The target is a helix-turn-helix transcriptional regulator from Clostridium, possibly just one domain of it: MKVSLKAARVNANLTRKEVVKHLGFSIDTLKAIENGKRDVRVVELDKLCDLYNCTMDDIFLSSKLANSEKSAGGK

The starting design is a minibinder of 94 residues: SLEKKIKELKKKIKKKIDKVIKIVEKDPKKNKDKIIKALKKGKKNLDNPASLVKLDDLIDKLDEYSKYFEENEELVDEVDDLTILLDKLIIAAQ

A model of the two together, with the target as the first chain:
């Protein structure tokens, strides 16, 4: 079953402060990603999934991942 | 059940809020009134079903204010626990 990035972090029992300390994101960046206000980059998602001990397939994103290129280039 | 989980989470959150307020009241730093007001409002909002969407606002305020208290290890630890509980409630309620 797919979970949000926030749920994956909470399942790993990590606060945002702990995540940013480990990965070097800013806390505002992580908040924006989790709340769907900023698209997550593939490299950021990979680091988050590695930290949360899950895979990208486990994650449901409310914002687009990498698909903005296809949306802009559309038919 | 989801309803039982939400009730238990609200109970845990209320207890944790009370504990955090107690710790903040002992700390001599500025901005004490703002964080206490936010915590009390958040606690009141738990009793009002229409206000659950404002829990993320409480987390934002806690994240903002925790920088100010970062040398108070007890307060940081309890605020971290509280934010995890709030996140759990938001997930369960969405």

The site is rich in positive charge. It takes in the target's helical residues Lys6, Ala7, Arg9, Val10, Arg16, Lys17, Glu18, Ile27, Lys31 and Asn35, along with loop residues Asn13, Leu14 and Thr15.

The binder meets it with two helices. On helix 3, Asp56 forms salt bridges with the target's Lys6 and Arg16 and a hydrogen bond with Asn35, while Asp60 pairs with Lys31 and Asp63 rests against Ile27. On helix 4, Asp80 pairs with the target's Lys17 and Asp87 with Arg9, while Ile84, Lys88 and Ile91 cover the stretch from Lys6 to Thr15.

All structures and binding changes here come from a computational model, not from experiment. Each candidate is built on and compared with the template, the best design so far.

## Lysine at 63

Versus the template, changing aspartate 63 to lysine is predicted to bind far worse. Asp63 lies against the target's Ile27, but with lysine the model finds no reliable way to dock the binder. A positive charge is probably unwelcome so near the target's Arg16 and Lys31.

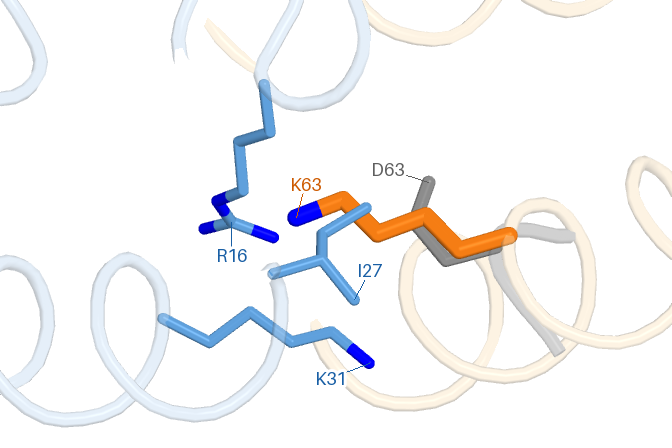
Aspartate 63 to lysine, laid onto the template's pose near the target's Arg16, Ile27 and Lys31, with the old side chain gray, the new one orange and target residues blue. Dashes in these pictures mark polar contacts in a single prediction; the text goes by what most predictions agree on, which may be fewer bonds.

## Tyrosine at 63, proline at 84

With aspartate 63 to tyrosine and isoleucine 84 to proline, affinity will probably fall sharply. The original residues touch the target's Ile27 and its Leu14 and Thr15, respectively, whereas the candidate has no convincing bound structure. Tyrosine replaces a charge with bulk and proline tends to break helices, so either could be responsible.

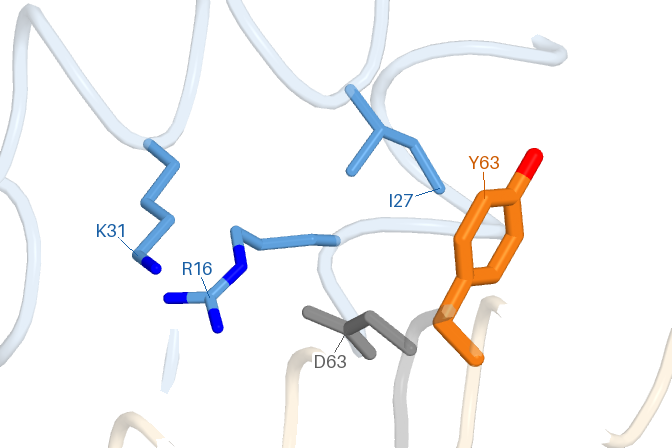
Aspartate 63 to tyrosine, with the target's Arg16, Ile27 and Lys31.

## Glutamate at 83

Once threonine 83 becomes glutamate, the design is a tighter binder in the model. Threonine only grazes the target's Thr15, but the longer, negative glutamate reaches Lys17 and forms a salt bridge. The binder's Asp63 also pairs with Lys17, although Asp56 lets go of Lys6. This candidate becomes the template.

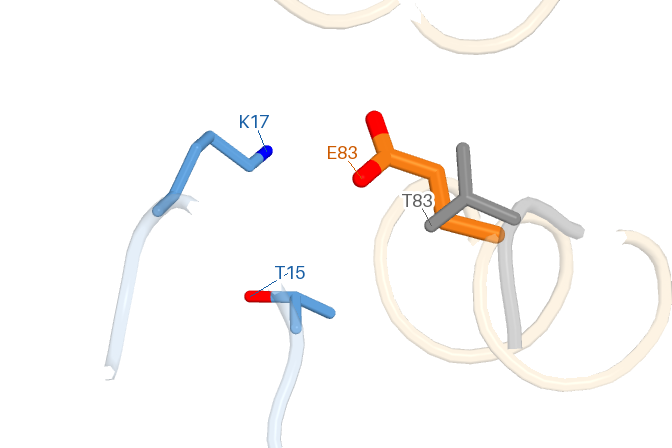
Threonine 83 to glutamate, with the target's Thr15 and Lys17.

## Tyrosine at 60, methionine at 88

Changing aspartate 60 to tyrosine and lysine 88 to methionine greatly hurts predicted binding. Methionine keeps lysine's contact with the target's Val10, but tyrosine gives up the salt bridge to Lys31 and only brushes it and Asp28. The binder's Glu83 also loses Lys17. The missing acid is a plausible cause, though the two changes cannot be separated.

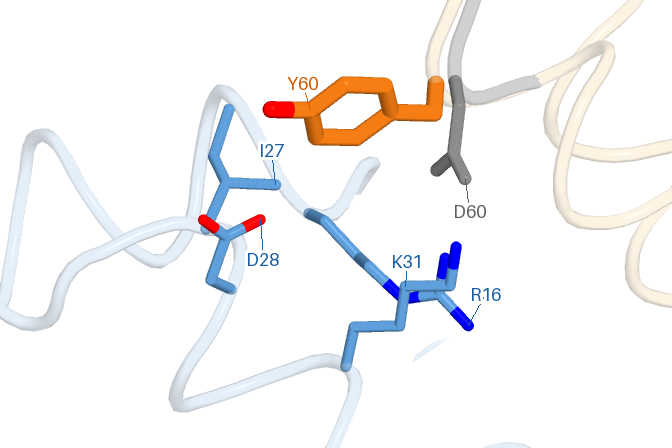
Aspartate 60 to tyrosine, with the target's Arg16, Ile27, Asp28 and Lys31.

## Valine at 91

Compared with the template, isoleucine 91 to valine is expected to bind worse. Isoleucine spans the target's Lys6, Ala7 and Val10. Valine, one carbon smaller, no longer reaches Val10, and the binder's Asp87 loses a salt bridge to Lys6. This greasy patch seems to need the extra reach.

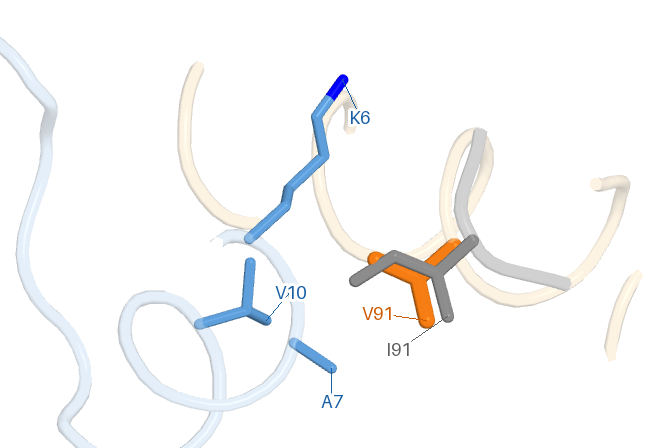
Isoleucine 91 to valine, with the target's Lys6, Ala7 and Val10.

## Asparagine at 60

If aspartate 60 becomes asparagine, affinity will probably decrease. The salt bridge to the target's Lys31 gives way to glancing contact with Lys31 and Arg16, and the binder's Asp56 loses its own bridge to Lys31. Since asparagine has nearly the same shape, charge is the likely difference.

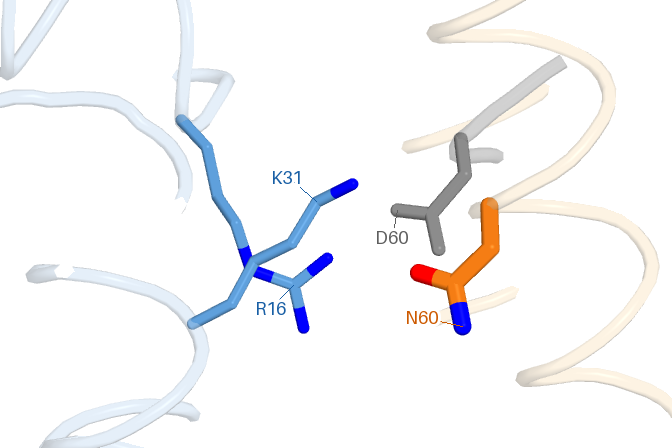
Aspartate 60 to asparagine, with the target's Arg16 and Lys31.

## Leucine at 56, lysine at 87

Once aspartate 56 to leucine and aspartate 87 to lysine are introduced, the design is predicted to be a much weaker binder. In the template, Asp56 pairs with the target's Arg16 and Lys31, and Asp87 with Lys6 and Arg9. With one charge removed and the other reversed, the model cannot place the binder with confidence.

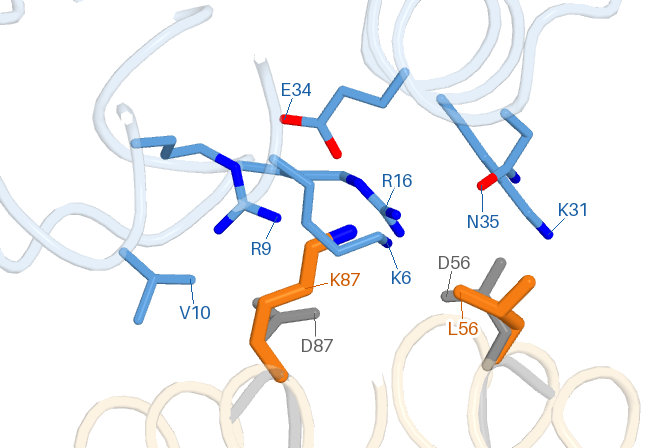
Aspartate 87 to lysine and aspartate 56 to leucine, laid onto the template's pose near the target's Lys6, Arg9, Arg16 and Lys31.

## Glutamate at 87

The aspartate 87 to glutamate change badly hurts computed binding. Glutamate keeps the target's Arg9 and Val10, but trades Lys6 for Arg16 and comes close to the negative Glu34. Meanwhile, the binder's Asp56 loses both Arg16 and Lys31. The longer side chain apparently puts its charge where it meets repulsion and competes with helix 3.

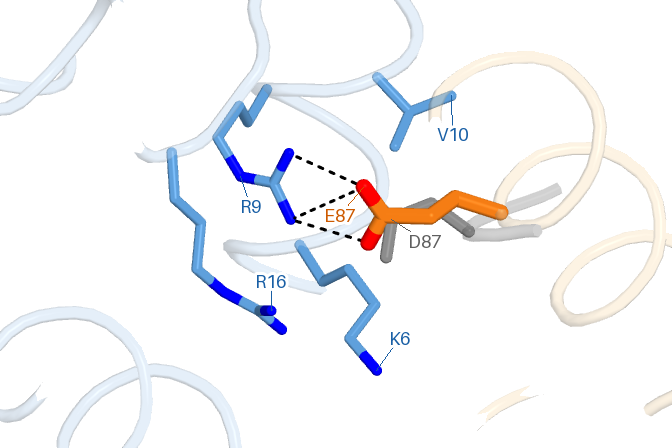
Aspartate 87 to glutamate, with the target's Lys6, Arg9, Val10 and Arg16.

## Glutamine at 83

Versus the template, glutamate 83 to glutamine binds far worse in the model. Glutamine has the same length but no charge, and it merely skims the target's Thr15 instead of pairing with Lys17. The binder's Asp56 also loses its bridges to Arg16 and Lys31, hinting that this charge steadies the wider interface.

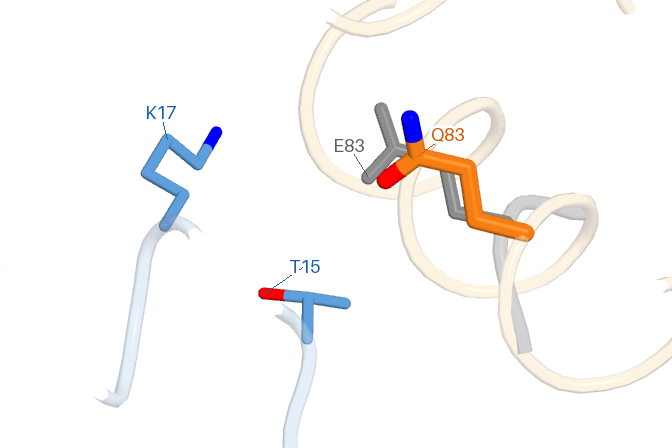
Glutamate 83 to glutamine, with the target's Thr15 and Lys17.

## Asparagine at 80

With aspartate 80 changed to asparagine, affinity will probably increase. Aspartate pairs with the target's Lys17 but also sits near the negative Glu18. Asparagine stays against Thr15 and holds Lys17 through a hydrogen bond. Relief from repulsion seems to outweigh losing both this salt bridge and the one from the binder's Asp87 to Lys6. This is the new template.

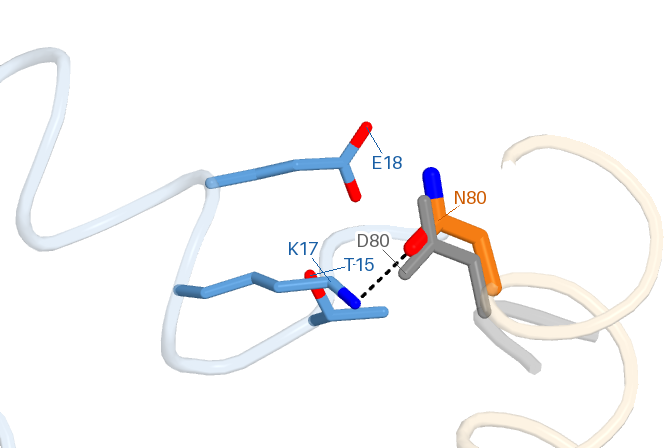
Aspartate 80 to asparagine, with the target's Thr15, Lys17 and Glu18.

## Serine at 83

Once glutamate 83 becomes serine, the design is expected to be a weaker binder. Short, neutral serine makes only faint contact with the target's Thr15. The salt bridge to Lys17 disappears, as do the bonds that the binder's Asp63 and Asn80 make to that lysine. Like threonine and glutamine, serine lacks the charge that seems to hold Lys17 in place.

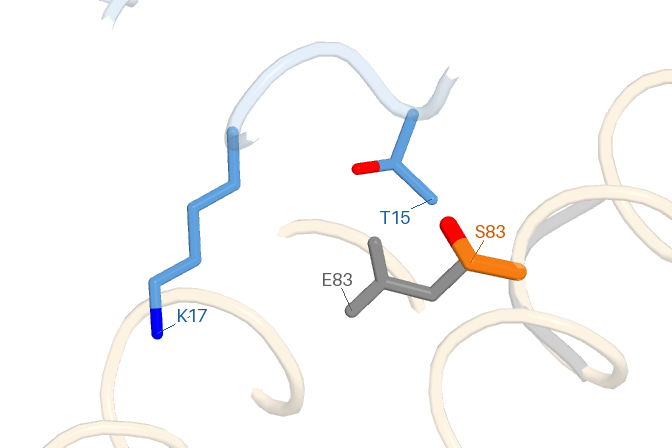
Glutamate 83 to serine, with the target's Thr15 and Lys17.

## Alanine at 60

The aspartate 60 to alanine change hurts predicted binding. The salt bridge to the target's Lys31 goes, and alanine makes no lasting contact in its place. As with asparagine, removing the charge appears costly.

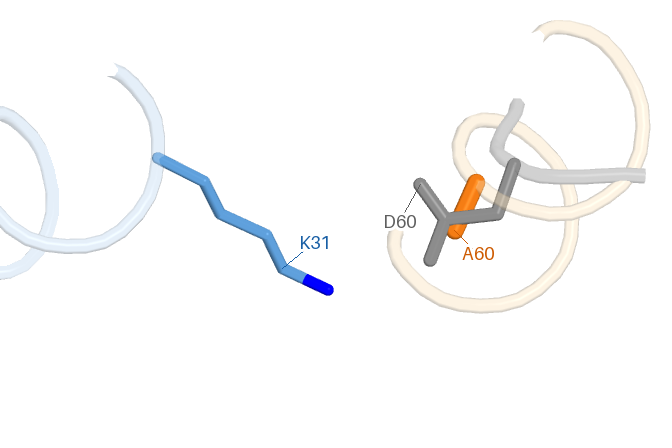
Aspartate 60 to alanine, with the target's Lys31.

## Alanine at 55, glutamate at 56

Against the template, leucine 55 to alanine together with aspartate 56 to glutamate is predicted to bind better. Position 55 has no stable target contact either way. Glu56 keeps the salt bridge to the target's Arg16, lies against Lys31 instead of pairing with it, and adds a hydrogen bond to Asn35. The binder's Asp60 and Asp63 now pair with Arg16 too, and Asp63 touches Ile27.

The longer acid may let helix 3 settle around this arginine, but alanine could also contribute. Both changes enter the template.

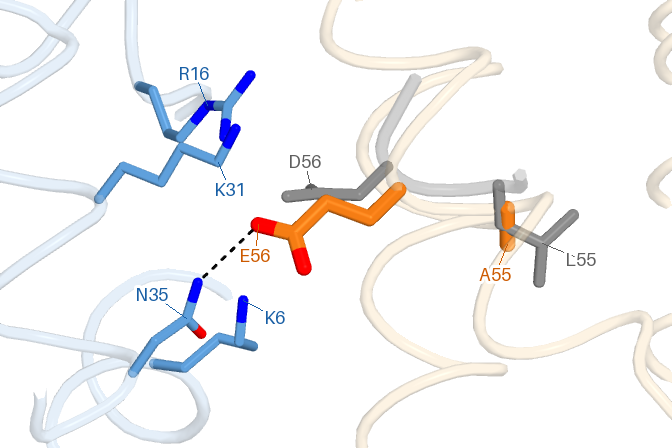
Aspartate 56 to glutamate and leucine 55 to alanine, with the target's Lys6, Arg16, Lys31 and Asn35.

## Leucine at 84

If isoleucine 84 becomes leucine, affinity will probably drop. Leucine keeps the contacts with the target's Asn13, Leu14 and Thr15 and adds Val10, but the binder shifts position. New salt bridges form elsewhere, while the binder's Glu56 and Asp60 lose Arg16 and Glu56 loses Asn35. Isoleucine's branching may be what seats helix 4 so that helix 3 lines up.

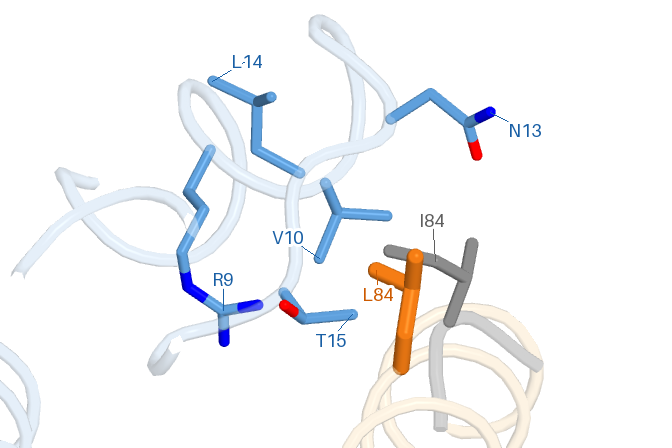
Isoleucine 84 to leucine, with the target's Arg9, Val10, Asn13, Leu14 and Thr15.

## Lysine at 56

Once glutamate 56 becomes lysine, the modelled design is a far weaker binder. Lysine keeps none of glutamate's contacts with the target's Arg16, Lys31 and Asn35, probably because like charges repel. The binder's Asp60 and Asp63 also lose Arg16, which pairs with Asp87 instead.

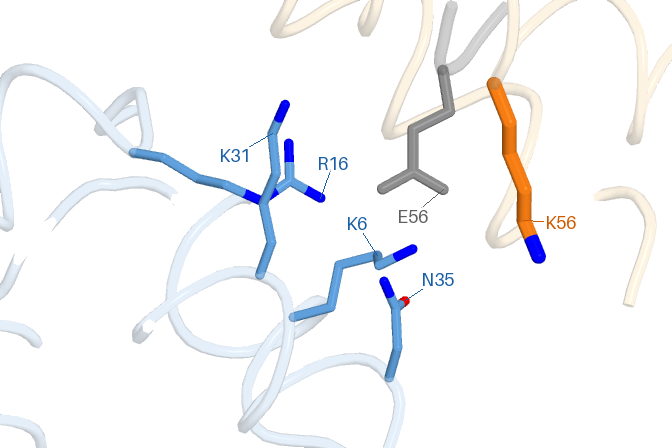
Glutamate 56 to lysine, with the target's Lys6, Arg16, Lys31 and Asn35.

## Glutamine at 56

The glutamate 56 to glutamine change severely hurts predicted binding. Glutamine makes only passing contact with the target's Arg16 and Lys31, and the binder's Asp60 and Asp63 again release Arg16. Matching the length and avoiding repulsion is apparently not enough without the negative charge.

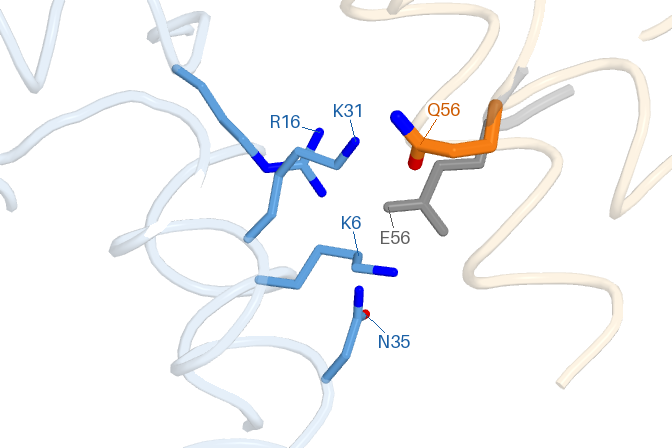
Glutamate 56 to glutamine, with the target's Lys6, Arg16, Lys31 and Asn35.

## Glutamate at 60

Versus the template, aspartate 60 to glutamate is computed to bind far worse. Aspartate bridges the target's Arg16 and Lys31, whereas glutamate holds only Lys31. The binder's Glu56 also loses Asn35, Asp63 loses Arg16, and Asn80 loses its bond to Lys17. Position 60 seems to need a short side chain as well as a charge.

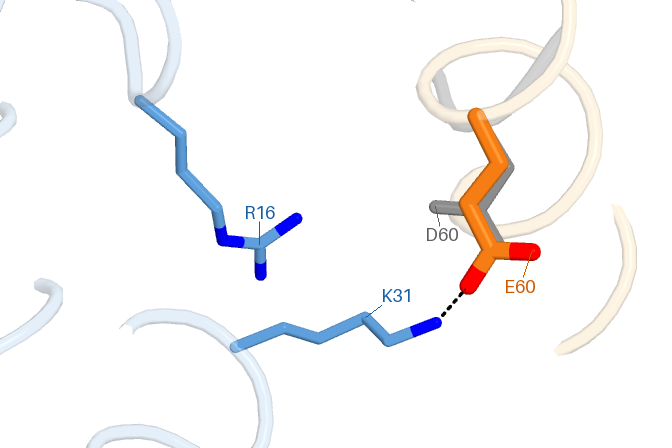
Aspartate 60 to glutamate, with the target's Arg16 and Lys31.

## Isoleucine at 56

With glutamate 56 changed to isoleucine, affinity will probably fall steeply. The hydrophobic side chain cannot replace the bonds to the target's Arg16 and Asn35, and finds no steady contact. Arg16 again leaves the binder's Asp60 and Asp63 for Asp87, suggesting that the acid at 56 anchors the cluster.

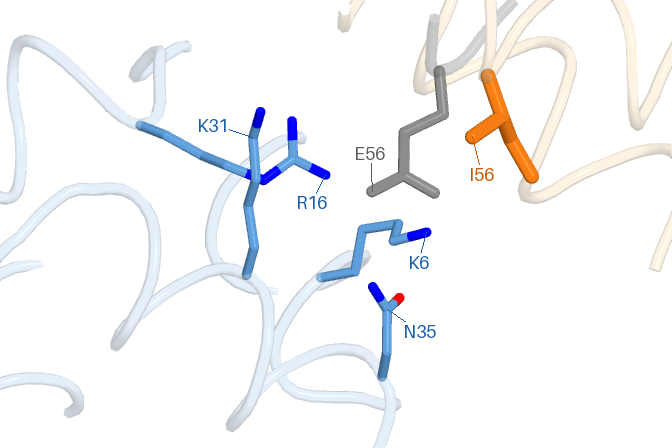
Glutamate 56 to isoleucine, with the target's Lys6, Arg16, Lys31 and Asn35.

## What this target wants

The best design carries leucine 55 to alanine, aspartate 56 to glutamate, aspartate 80 to asparagine and threonine 83 to glutamate. It is predicted to bind far better than the start, with a confidently modelled interface.

Its sequence is: SLEKKIKELKKKIKKKIDKVIKIVEKDPKKNKDKIIKALKKGKKNLDNPASLVKAEDLIDKLDEYSKYFEENEELVDEVNDLEILLDKLIIAAQ

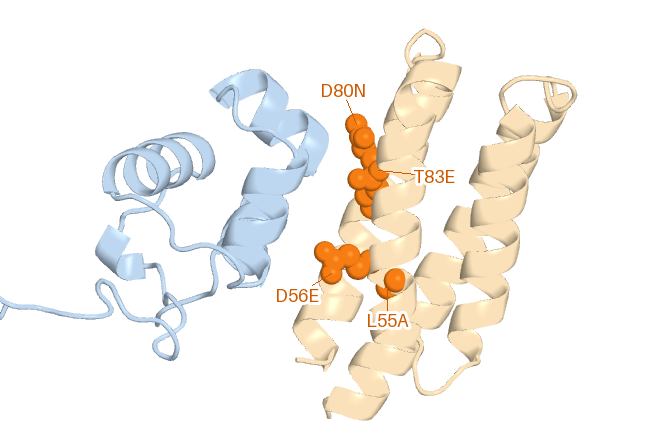
The final complex, with the target pale blue, the binder pale orange and side chains that differ from the start as orange spheres.

On helix 3, the predictions favor three acids gathered around the target's Arg16: Glu56, Asp60 and Asp63, which also reach Asn35, Lys31 and Lys17, respectively. On helix 4, they favor Glu83 for the target's Lys17, the short Asp87 for Arg9, and neutral Asn80 beside the negative Glu18. The packing is best served by Ile84 against the target's Asn13 to Thr15 loop and Ile91 across Lys6, Ala7 and Val10.

The predictions argue against reversing the charge at 56 or 63, neutralizing 56, 60 or 83, lengthening the acids at 60 or 87, and swapping Ile84 for leucine or Ile91 for valine. This positive surface appears to reward negative charge, provided each acid has the length to meet its partner and stays clear of the target's own acids.